Nanobody substitutions at a surface of the chaperone GrpE

The target, GrpE from Gammaproteobacteria, had this sequence: MQPQTKQEIKVPKMYLTILNHLYEIERKVGDLDEFKKITRNIEKIKNAFLLEDGNEISYEDPMGQKFDETRLDLEAHIVGTNTENLEVIDVVKPIIRVKNQLLGRSYVVQRGIVSVESK

The starting binder, a nanobody, had this sequence: QVQLVESGGGLVRPGGSLRLSCAASGSTSSIRIMGWYRQAPGKQRELVARILSSGKTTYADSVKGRFTISRDNAKNAVYLQMNSLKPEDTAVYYCNALAYEETFIEYWGQGTQVTVSS

Folding the sequences together gives this model.
């Protein structure tokens, strides 16, 4: 019986566009000490993305994380021929996830697009 | 589309040096990783060196300490400085680029011959 499919969380496409650009800005400025205050502004903008019913949406940086077939939140391109002990070495797009802390639920709305390499 | 053109190959004696260049043109802002591969007659193509847009580098064990990959972002070019060359370095060297434009696409140059011989 599946009389009730779980409601999909509706995410405006504009939110995904802005979150992806915000991620790129964070990467470009995050390595420069003189821009630390800009990083705080980035976090404030990031935290302003709220959805109905206590749902929140944000991006996550998978750089340096392990990759295997259980990572349903990543879409990976393998660099080289060795497929063991894969690690994220380049992030084209971040993971974008909707979370509801009260309900203990989360959903991936954009898989991270990454390149991985055996370490 | 990305086009890759290698240059700088040639004949050199053991212990000598060569510098390979690879110029990228076209949609170069989409390039994520550039590198050099080589293929000797009768052998499989193998990685020599790779450089990410972040500047991180990876080298094959057989060339560590002898070869250096570098990048000039203003010229959209990568270079392979090859020192202490050995006869086993003889191969066709190919420039390679991994780009992302809605999907991952790999591009290859036509190759440049390096011959290390007495």
């Amino acid at each position: 019986m599946q009389p009730q499919t779980k409601q999909e969380i509706k995410v405006p496409k504009m939110y995904l566009t802005i979150l992806n650009h915000l991620y790129e800005i964070e990467r470009k400025v995050g390595d420069l000490d003189e821009f630390k205050k800009i990083t705080r502004n980035i976090e404030k903008i990031k935290n302003a993305f709220l959805l109905e019913d206590g749902n929140e949406i944000s991006y996550e940086d998978p750089m340096g994380q392990k990759f295997d077939e259980t990572r349903l939140d990543l879409e990976a391109h393998i660099v080289g021929t060795n497929t063991e002990n894969l690690e994220v070495i380049d992030v084209v797009k971040p993971i974008i996830r909707v979370k509801n802390q009260l309900l203990g639920r989360s959903y991936v709305v954009q898989r991270g697009i990454v390149s991985v390499e055996s370490k | 589309q990305v086009q890759l053109v290698e240059s700088g190959g040639g004949l050199v004696r053991p212990g000598g040096s060569l510098r390979l260049s690879c110029a990228a043109s076209g949609s170069t802002s989409s390039i994520r990783i550039m590198g050099w591969y080589r293929q000797a007659p009768g052998k499989q193509r193998e990685l020599v060196a790779r450089i990410l847009s972040s500047g991180k580098t990876t080298y094959a064990d057989s060339v560590k300490g002898r070869f250096t990959i570098s990048r000039d972002n203003a010229k959209n070019a990568v270079y392979l400085q090859m020192n202490s060359l050995k006869p086993e370095d003889t191969a066709v060297y190919y420039c390679n680029a991994l780009a992302y434009e809605e999907t991952f696409i790999e591009y290859w140059g036509q190759g440049t011959q390096v011959t290390v011989s007495s």

Numbering is sequential along each chain, with no antibody scheme. The site comprised GrpE strand residues His77, Ile78, Ile89 to Val92, Ile113 to Ser115 and Glu117, plus loop residues Met63 and Val79. The binder reached it through its three variable loops, using Arg32 in CDR1, Arg50 and Leu52 in CDR2, and Leu98, Tyr100 and Phe104 in CDR3.

All structures and binding changes here were computed by a model, and none was measured. Each design was built on and compared with the reference, the best binder so far. Substitutions always refer to the binder.

The first design combined p.Leu52Asp, p.Leu98His and p.Tyr100Met. Leu52 had packed against GrpE Ile89, Leu98 against His77, and Tyr100 against Val92 and Ile113. Carrying these, the binder was greatly impaired in predicted binding. No reliable pose emerged, so the new contacts were unknown. Putting charge beside a nonpolar target residue and removing an aromatic ring were both plausible costs.

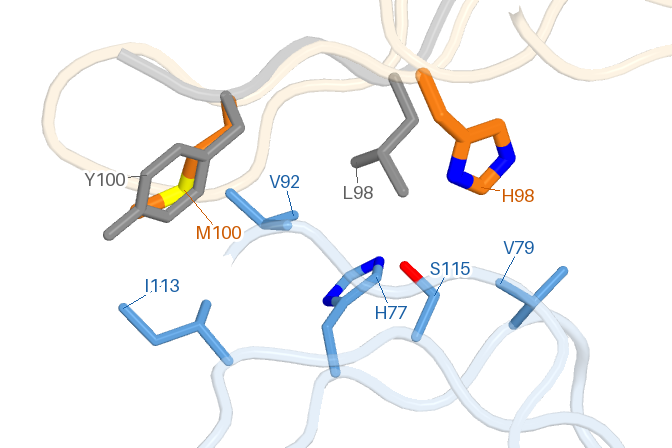
Binder p.Tyr100Met and p.Leu98His near GrpE His77, Val92 and Ile113, with old side chains gray, new ones orange and target residues blue. In every panel, a dashed line is a polar contact in that particular model; the text goes by what most predictions agree on, which may be fewer bonds.

Next came p.Ile33Thr, p.Leu98Ile and p.Tyr100Ser. Ile33, in CDR1, had grazed GrpE Val79, Ile89 and Ser115, while Leu98 and Tyr100 lay against His77 and the Val92/Ile113 patch, respectively. With these engineered in, the target was predicted to find the binder a far looser partner. The model could not place it confidently. Serine was probably too small and polar to cover that patch.

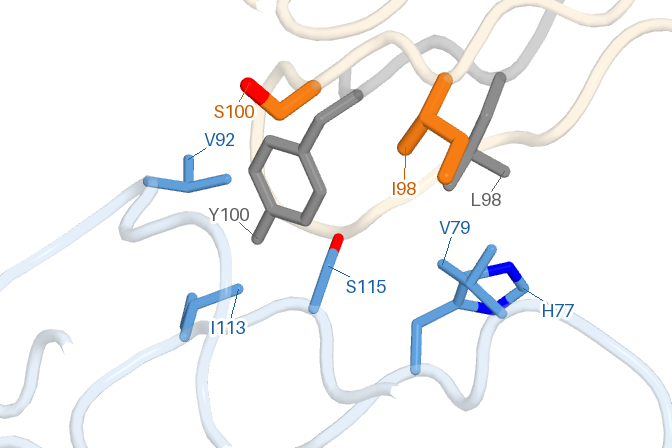
Binder p.Leu98Ile and p.Tyr100Ser near GrpE His77, Val92 and Ile113.

Another design carried p.Arg32Thr, p.Thr58Ser and p.Phe104Tyr. Arg32 had packed on GrpE Asp90 and Val92, forming a salt bridge with Asp90 and a hydrogen bond to the Val91 backbone. Thr58, in CDR2, had brushed Glu117, and Phe104 had covered His77, Val92 and Ile113. Scored against the reference, its predicted binding was judged worse. Thr32 kept only Val92, and Ser58 made no lasting contact. Tyr104 retained the old packing and added Val114, including a backbone hydrogen bond. Binder Ile33 and Ser53 engaged GrpE Asp90, while Leu52 left Ile89. Losing arginine's polar bonds may have outweighed the gains.

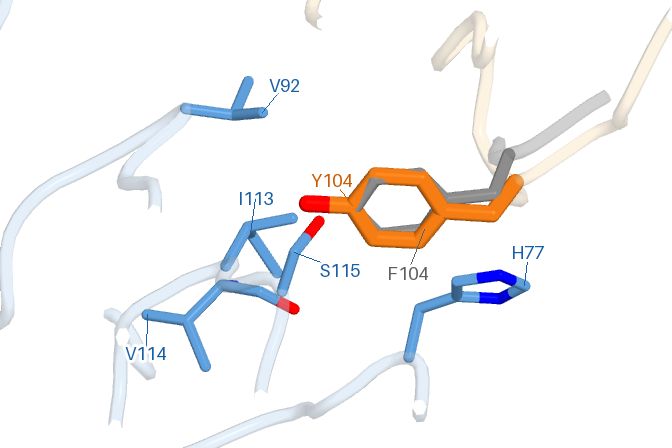
Binder p.Phe104Tyr beside GrpE His77, Val92, Ile113 and Val114.

The substitutions p.Arg50Leu, p.Tyr100Lys and p.Phe104Ala followed. Arg50 had rested on GrpE Val79 and formed a salt bridge with Glu117, and both aromatic residues had covered Val92 and Ile113. The set was expected to weaken binding severely. No dependable complex resulted, plausibly because a charge pair and both rings disappeared together.

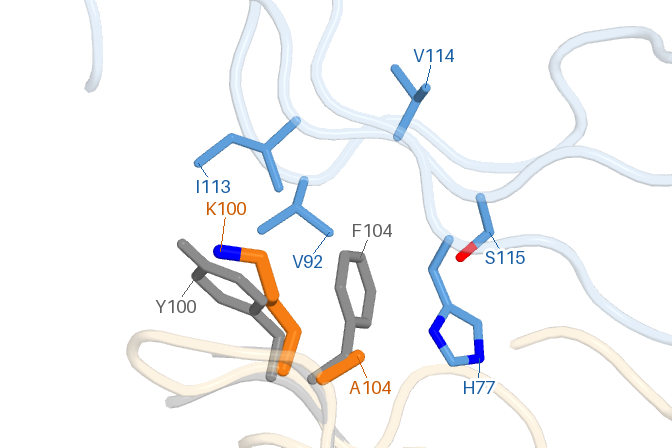
Binder p.Phe104Ala and p.Tyr100Lys, overlaid on the reference pose near GrpE His77, Val92 and Ile113.

It was then p.Ile33Arg, p.Leu52Phe and p.Thr58His that were evaluated. Leu52 had packed on GrpE Ile89, with Ile33 lightly touching the same area and Thr58 skimming Glu117. The result was modelled as a much looser binder than the reference. Its placement was uncertain. All three side chains grew, so crowding was a possible cause.

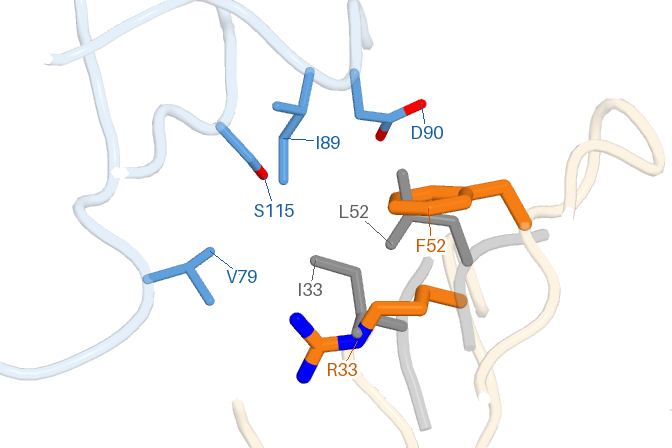
Binder p.Leu52Phe and p.Ile33Arg near GrpE Val79, Ile89 and Asp90.

The next design joined p.Arg50Lys, p.Thr58Ser and p.Tyr100Val. Arg50 and, faintly, Thr58 had met GrpE Glu117, and Tyr100 had covered Val92 and Ile113. So altered, the binder was strongly impaired in computed binding. It had no trustworthy pose. Lysine preserved the charge and serine the hydroxyl, making the lost ring the likeliest suspect.

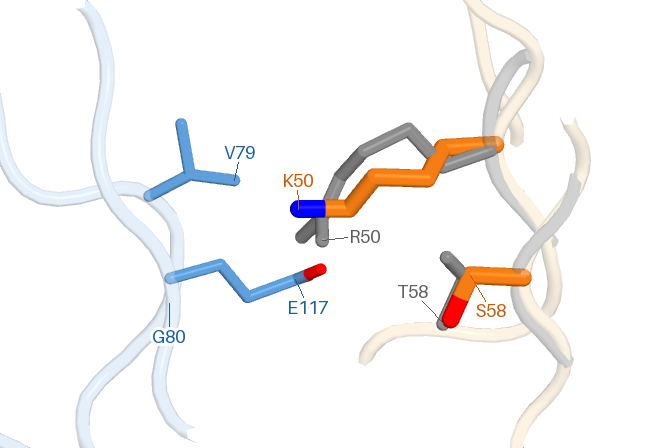
Binder p.Arg50Lys and p.Thr58Ser, overlaid on the reference pose near GrpE Val79 and Glu117.

Then p.Leu52Val, p.Leu98Phe and p.Phe104Leu were combined. Leu52 had contacted GrpE Ile89, while Leu98 and Phe104 had shared His77. Given these, the target was expected to find the binder a much looser partner. No convincing arrangement was found. All three positions stayed hydrophobic, suggesting that shape mattered as well as nonpolar character.

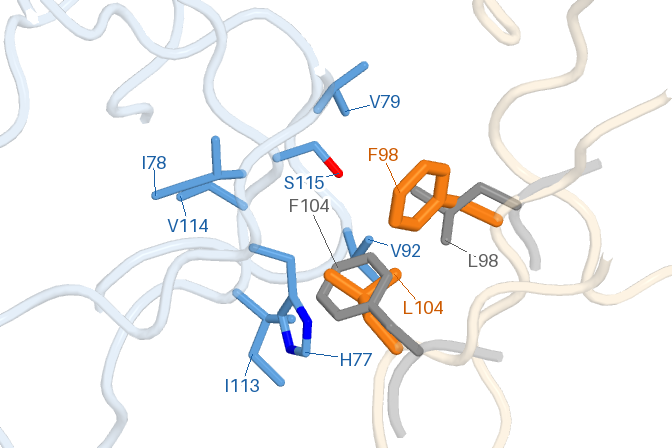
Binder p.Phe104Leu and p.Leu98Phe near GrpE His77, Val92 and Ile113.

In the design with p.Arg32Leu, p.Arg50Asn and p.Tyr100Trp, the old arginines had paired with GrpE Asp90 and Glu117, and the tyrosine had packed on Val92 and Ile113. Its computed binding was judged far worse than the reference's. The pose was unresolved. Neither leucine nor asparagine can form a salt bridge, so this design said little about tryptophan itself.

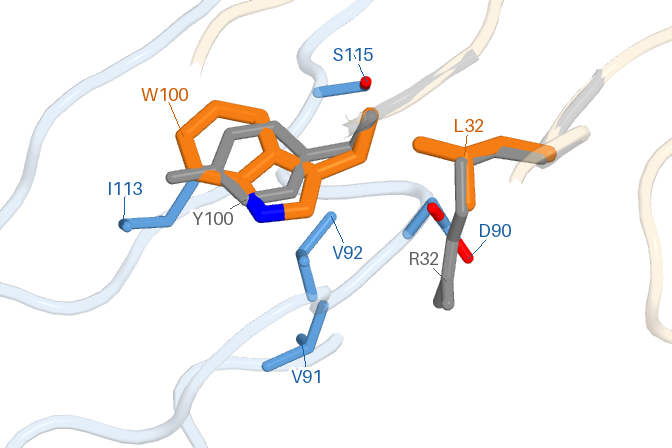
Binder p.Arg32Leu and p.Tyr100Trp, overlaid on the reference pose near GrpE Asp90, Val92 and Ile113.

The following set was p.Ile33Gln, p.Leu52Trp and p.Phe104Leu. Ile33 and Leu52 had bordered GrpE Ile89, and Phe104 had spanned His77, Val92 and Ile113. These were expected to weaken binding greatly. The model settled on no clear pose. Tryptophan may have been too bulky, and leucine lacks phenylalanine's broad, flat face.

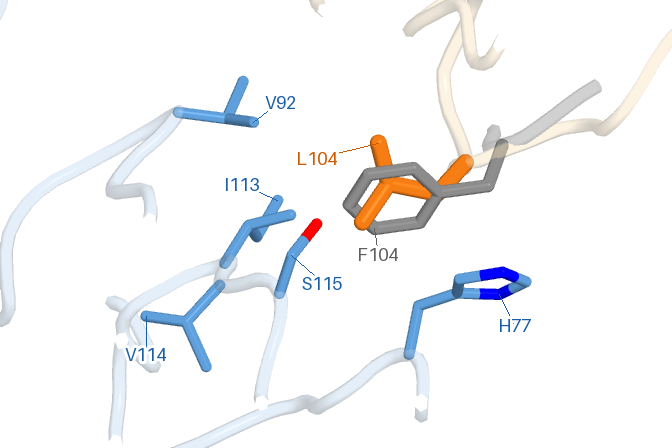
Binder p.Phe104Leu near GrpE His77, Val92 and Ile113.

Evaluation moved to p.Ile33Val, p.Arg50Asp and p.Phe104Ile. Ile33 had skimmed GrpE Val79, Arg50 had paired with Glu117, and Phe104 had lain across His77, Val92 and Ile113. This was predicted to be a far looser binder than the reference. Its contacts could not be assigned. Aspartate would probably repel the target's glutamate, adding to any cost of removing the ring.

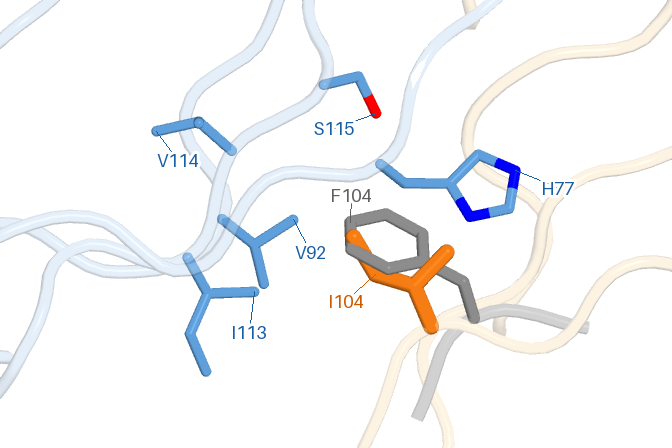
Binder p.Phe104Ile near GrpE His77, Val92 and Ile113.

Next were p.Arg50Glu, p.Ser53Leu and p.Tyr100Ile. Ser53, in CDR2, had just reached GrpE Asp90, while Arg50 met Glu117 and Tyr100 met Val92 and Ile113. With these, the binder was heavily impaired in modelled binding. No credible pose remained. Charge reversal and ring loss again coincided, so their effects could not be separated.

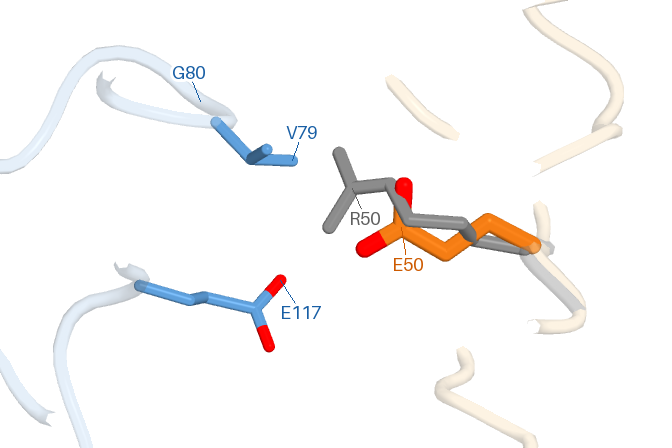
Binder p.Arg50Glu, overlaid on the reference pose near GrpE Val79 and Glu117.

Another design introduced p.Arg32Tyr, p.Ser53Phe and p.Leu98Tyr. Arg32 and, marginally, Ser53 had contacted GrpE Asp90, and Leu98 had touched His77. With these built in, the target was predicted to find the binder a far looser partner. The complex was not modelled with confidence. Large uncharged rings probably suited the target's acidic Asp90 poorly.

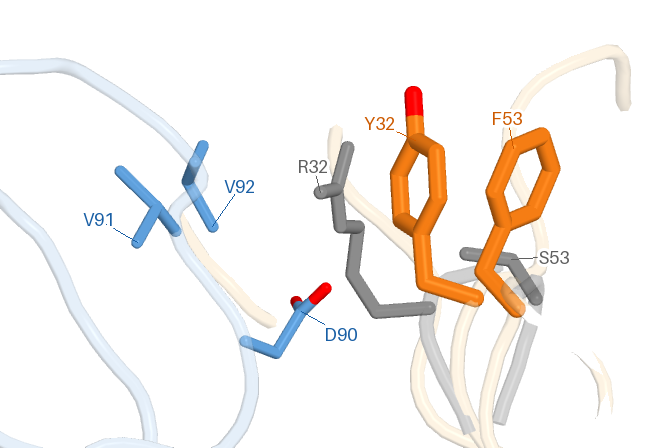
Binder p.Arg32Tyr and p.Ser53Phe, overlaid on the reference pose near GrpE Asp90, Val91 and Val92.

The substitutions p.Ser54Asp and p.Lys56Arg in CDR2 came with p.Glu106Tyr in CDR3. None of the old residues had touched GrpE consistently. Scored against the reference, the variant's predicted binding was judged better. Asp54 stayed out of contact, but Arg56 hydrogen-bonded to the backbone of GrpE Ile89, and Tyr106 both packed against and hydrogen-bonded to His77. Arginine offers several hydrogen-bond donors, and tyrosine combines a ring with a hydroxyl. Either or both may have helped by extending the interface. This design became the reference, carrying all three substitutions forward.

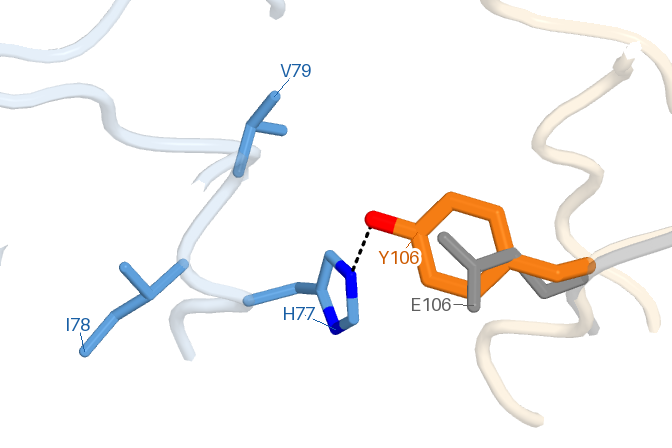
Binder p.Glu106Tyr beside GrpE His77, Ile78 and Val79.

Onto it went p.Leu52Ile, p.Leu98Gly and p.Tyr106Ile. Leu52 had packed on GrpE Ile89, and Leu98 and Tyr106 on His77. The set was expected to weaken binding sharply. The pose shifted, with Ile52 moving to GrpE Asp90, Ile106 to Val79, and Gly98 making no stable contact. Binder Tyr37 picked up GrpE Gly80 and Glu117, and Arg50 traded Val79 for Ile89, but Arg32 lost its packing on Asp90 and Arg56 its backbone bond. Stripping support from the target's His77 may have let the binder slide.

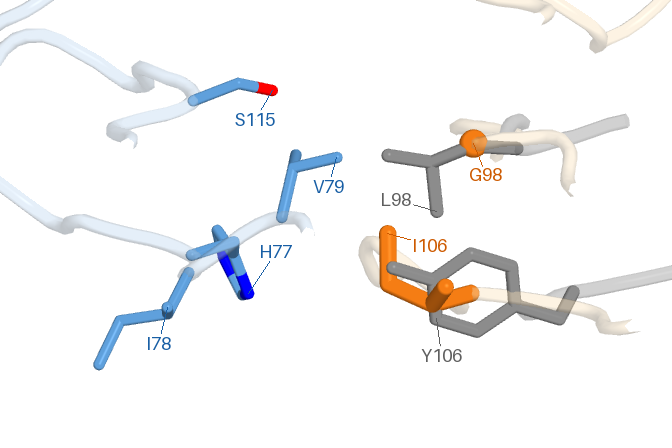
Binder p.Tyr106Ile and p.Leu98Gly near GrpE His77 and Val79.

It was p.Arg50Lys, p.Leu52Ser and p.Tyr106Arg that were assessed next. Arg50 had contacted GrpE Val79 and Glu117, Leu52 had met Ile89, and Tyr106 had engaged His77. The model predicted a much looser binder than the reference. Lys50 kept both contacts, including the salt bridge. Ser52 lost hold of the target, and Arg106 only grazed His77 and Val79, so lost packing at those two binder positions seemed the likelier cause.

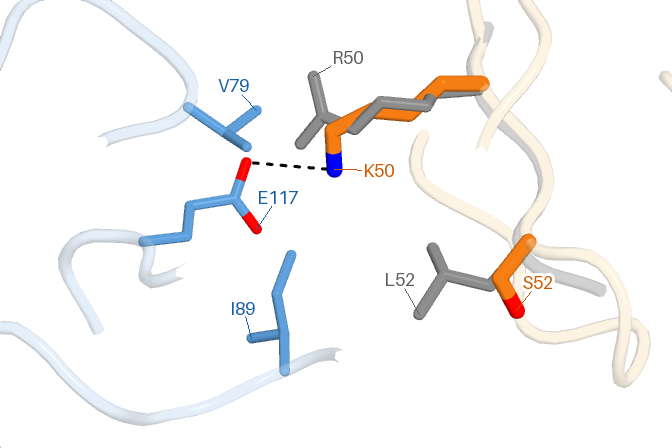
Binder p.Arg50Lys and p.Leu52Ser near GrpE Val79, Ile89 and Glu117.

The next design took p.Met34Thr in CDR1, p.Thr57Ile in CDR2 and p.Thr103Gly in CDR3, none at a position in steady contact with GrpE. Carrying these, the binder was improved in predicted binding. The new residues also stayed off the target. Elsewhere, binder Ser53 gained a hydrogen bond to GrpE Asp90, and Arg50 lost its packing on Val79. The contacts did not clearly explain the gain, though the loops may have been subtly repositioned. All three substitutions were kept in the new reference.

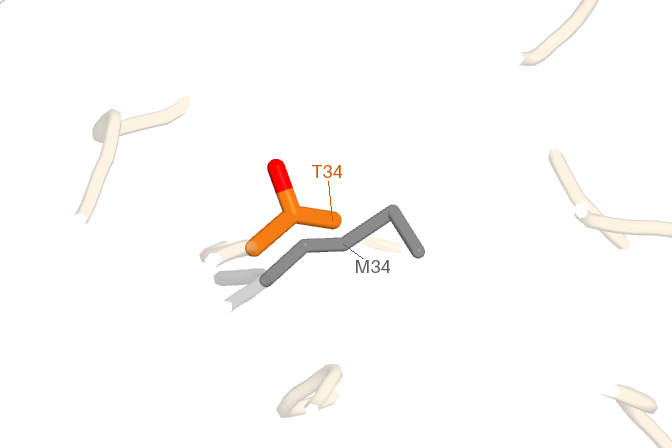
Binder p.Met34Thr, with no target residue close enough to be drawn.

Then came p.Arg56Gln, p.Leu98Met and p.Tyr106Thr. Arg56 had bonded to the GrpE Ile89 backbone, and Leu98 and Tyr106 had packed on His77. If these were engineered in, the model predicted, the target would find the binder a far looser partner. Met98 kept His77 and added Val79, but Gln56 and Thr106 made no persistent contact. These shorter side chains probably could not reach their predecessors' partners.

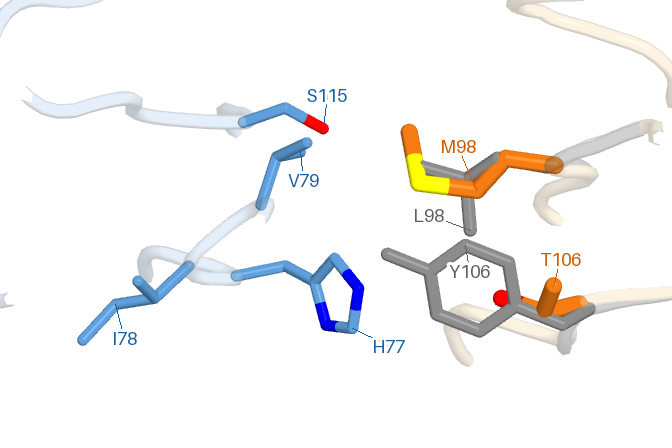
Binder p.Leu98Met and p.Tyr106Thr near GrpE His77 and Val79.

A further design held p.Ser30Gly in CDR1, p.Ser53Arg, and p.Glu101Ile in CDR3. Only Ser53 had a steady contact, its hydrogen bond to GrpE Asp90. Predicted binding was judged about equivalent to the reference's. Arg53 merely brushed Asp90, and the other two stayed clear. The serine's bond may therefore have been dispensable, or its loss offset. The reference was retained.

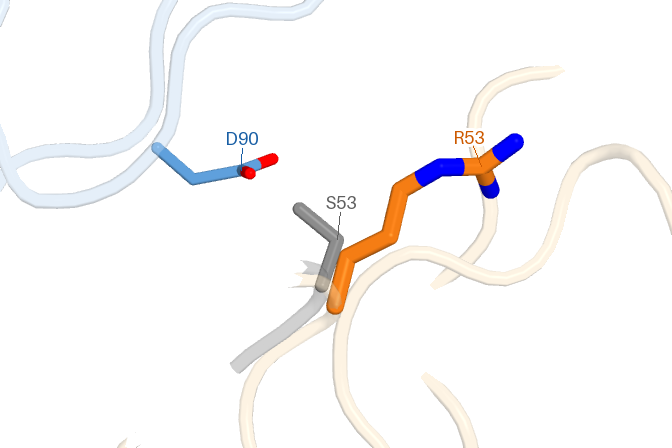
Binder p.Ser53Arg beside GrpE Asp90.

The substitutions p.Ile33Gly, p.Tyr100Leu and p.Phe104Trp were also tried. Ile33 had lightly touched GrpE Val79 and Ile89. Both rings had covered Val92 and Ile113, with Phe104 also reaching His77 and Val114. The set was expected to weaken binding drastically. No reliable pose was obtained. Glycine may have loosened CDR1, while leucine and tryptophan may have fitted poorly where the two rings had sat together.

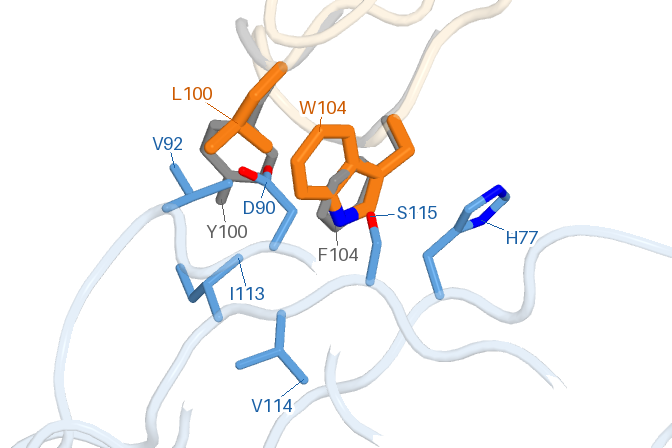
Binder p.Phe104Trp and p.Tyr100Leu, overlaid on the reference pose near GrpE His77, Val92, Ile113 and Val114.

The best design overall carried p.Met34Thr, p.Ser54Asp, p.Lys56Arg, p.Thr57Ile, p.Thr103Gly and p.Glu106Tyr. Its predicted binding was far better than the starting binder's, although the modelled interface was only moderately confident.

Its sequence was: QVQLVESGGGLVRPGGSLRLSCAASGSTSSIRITGWYRQAPGKQRELVARILSDGRITYADSVKGRFTISRDNAKNAVYLQMNSLKPEDTAVYYCNALAYEEGFIYYWGQGTQVTVSS

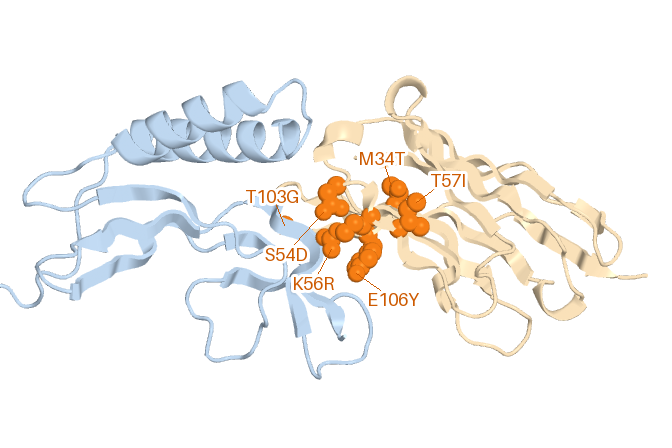
The final complex, with GrpE pale blue, the binder pale orange and side chains differing from the start as orange spheres.

The predictions favored a nonpolar center bordered by polar bonds, with the caveat that no substitution was tested alone. Binder Tyr100 and Phe104 covered GrpE Val92 and Ile113. Every design replacing Tyr100 lost a dependable pose, and among replacements for Phe104 only tyrosine appeared in a design that kept one. GrpE His77 was best served by binder Leu98, Phe104 and Tyr106 together, and Ile89 by Leu52 against its side chain and Arg56 at its backbone. The target's acids favored positive partners: binder Arg32 for Asp90, supported by a seemingly less critical Ser53, and Arg50 for Glu117, where lysine could also form the salt bridge.

The predictions argued against removing the rings, neutralizing or reversing those charges, and resizing Leu52 or Leu98. Changes to binder Ile33 also always accompanied a lost pose, despite its light contact. Both predicted gains came from keeping the established contact residues and changing loop positions that had not yet engaged the target.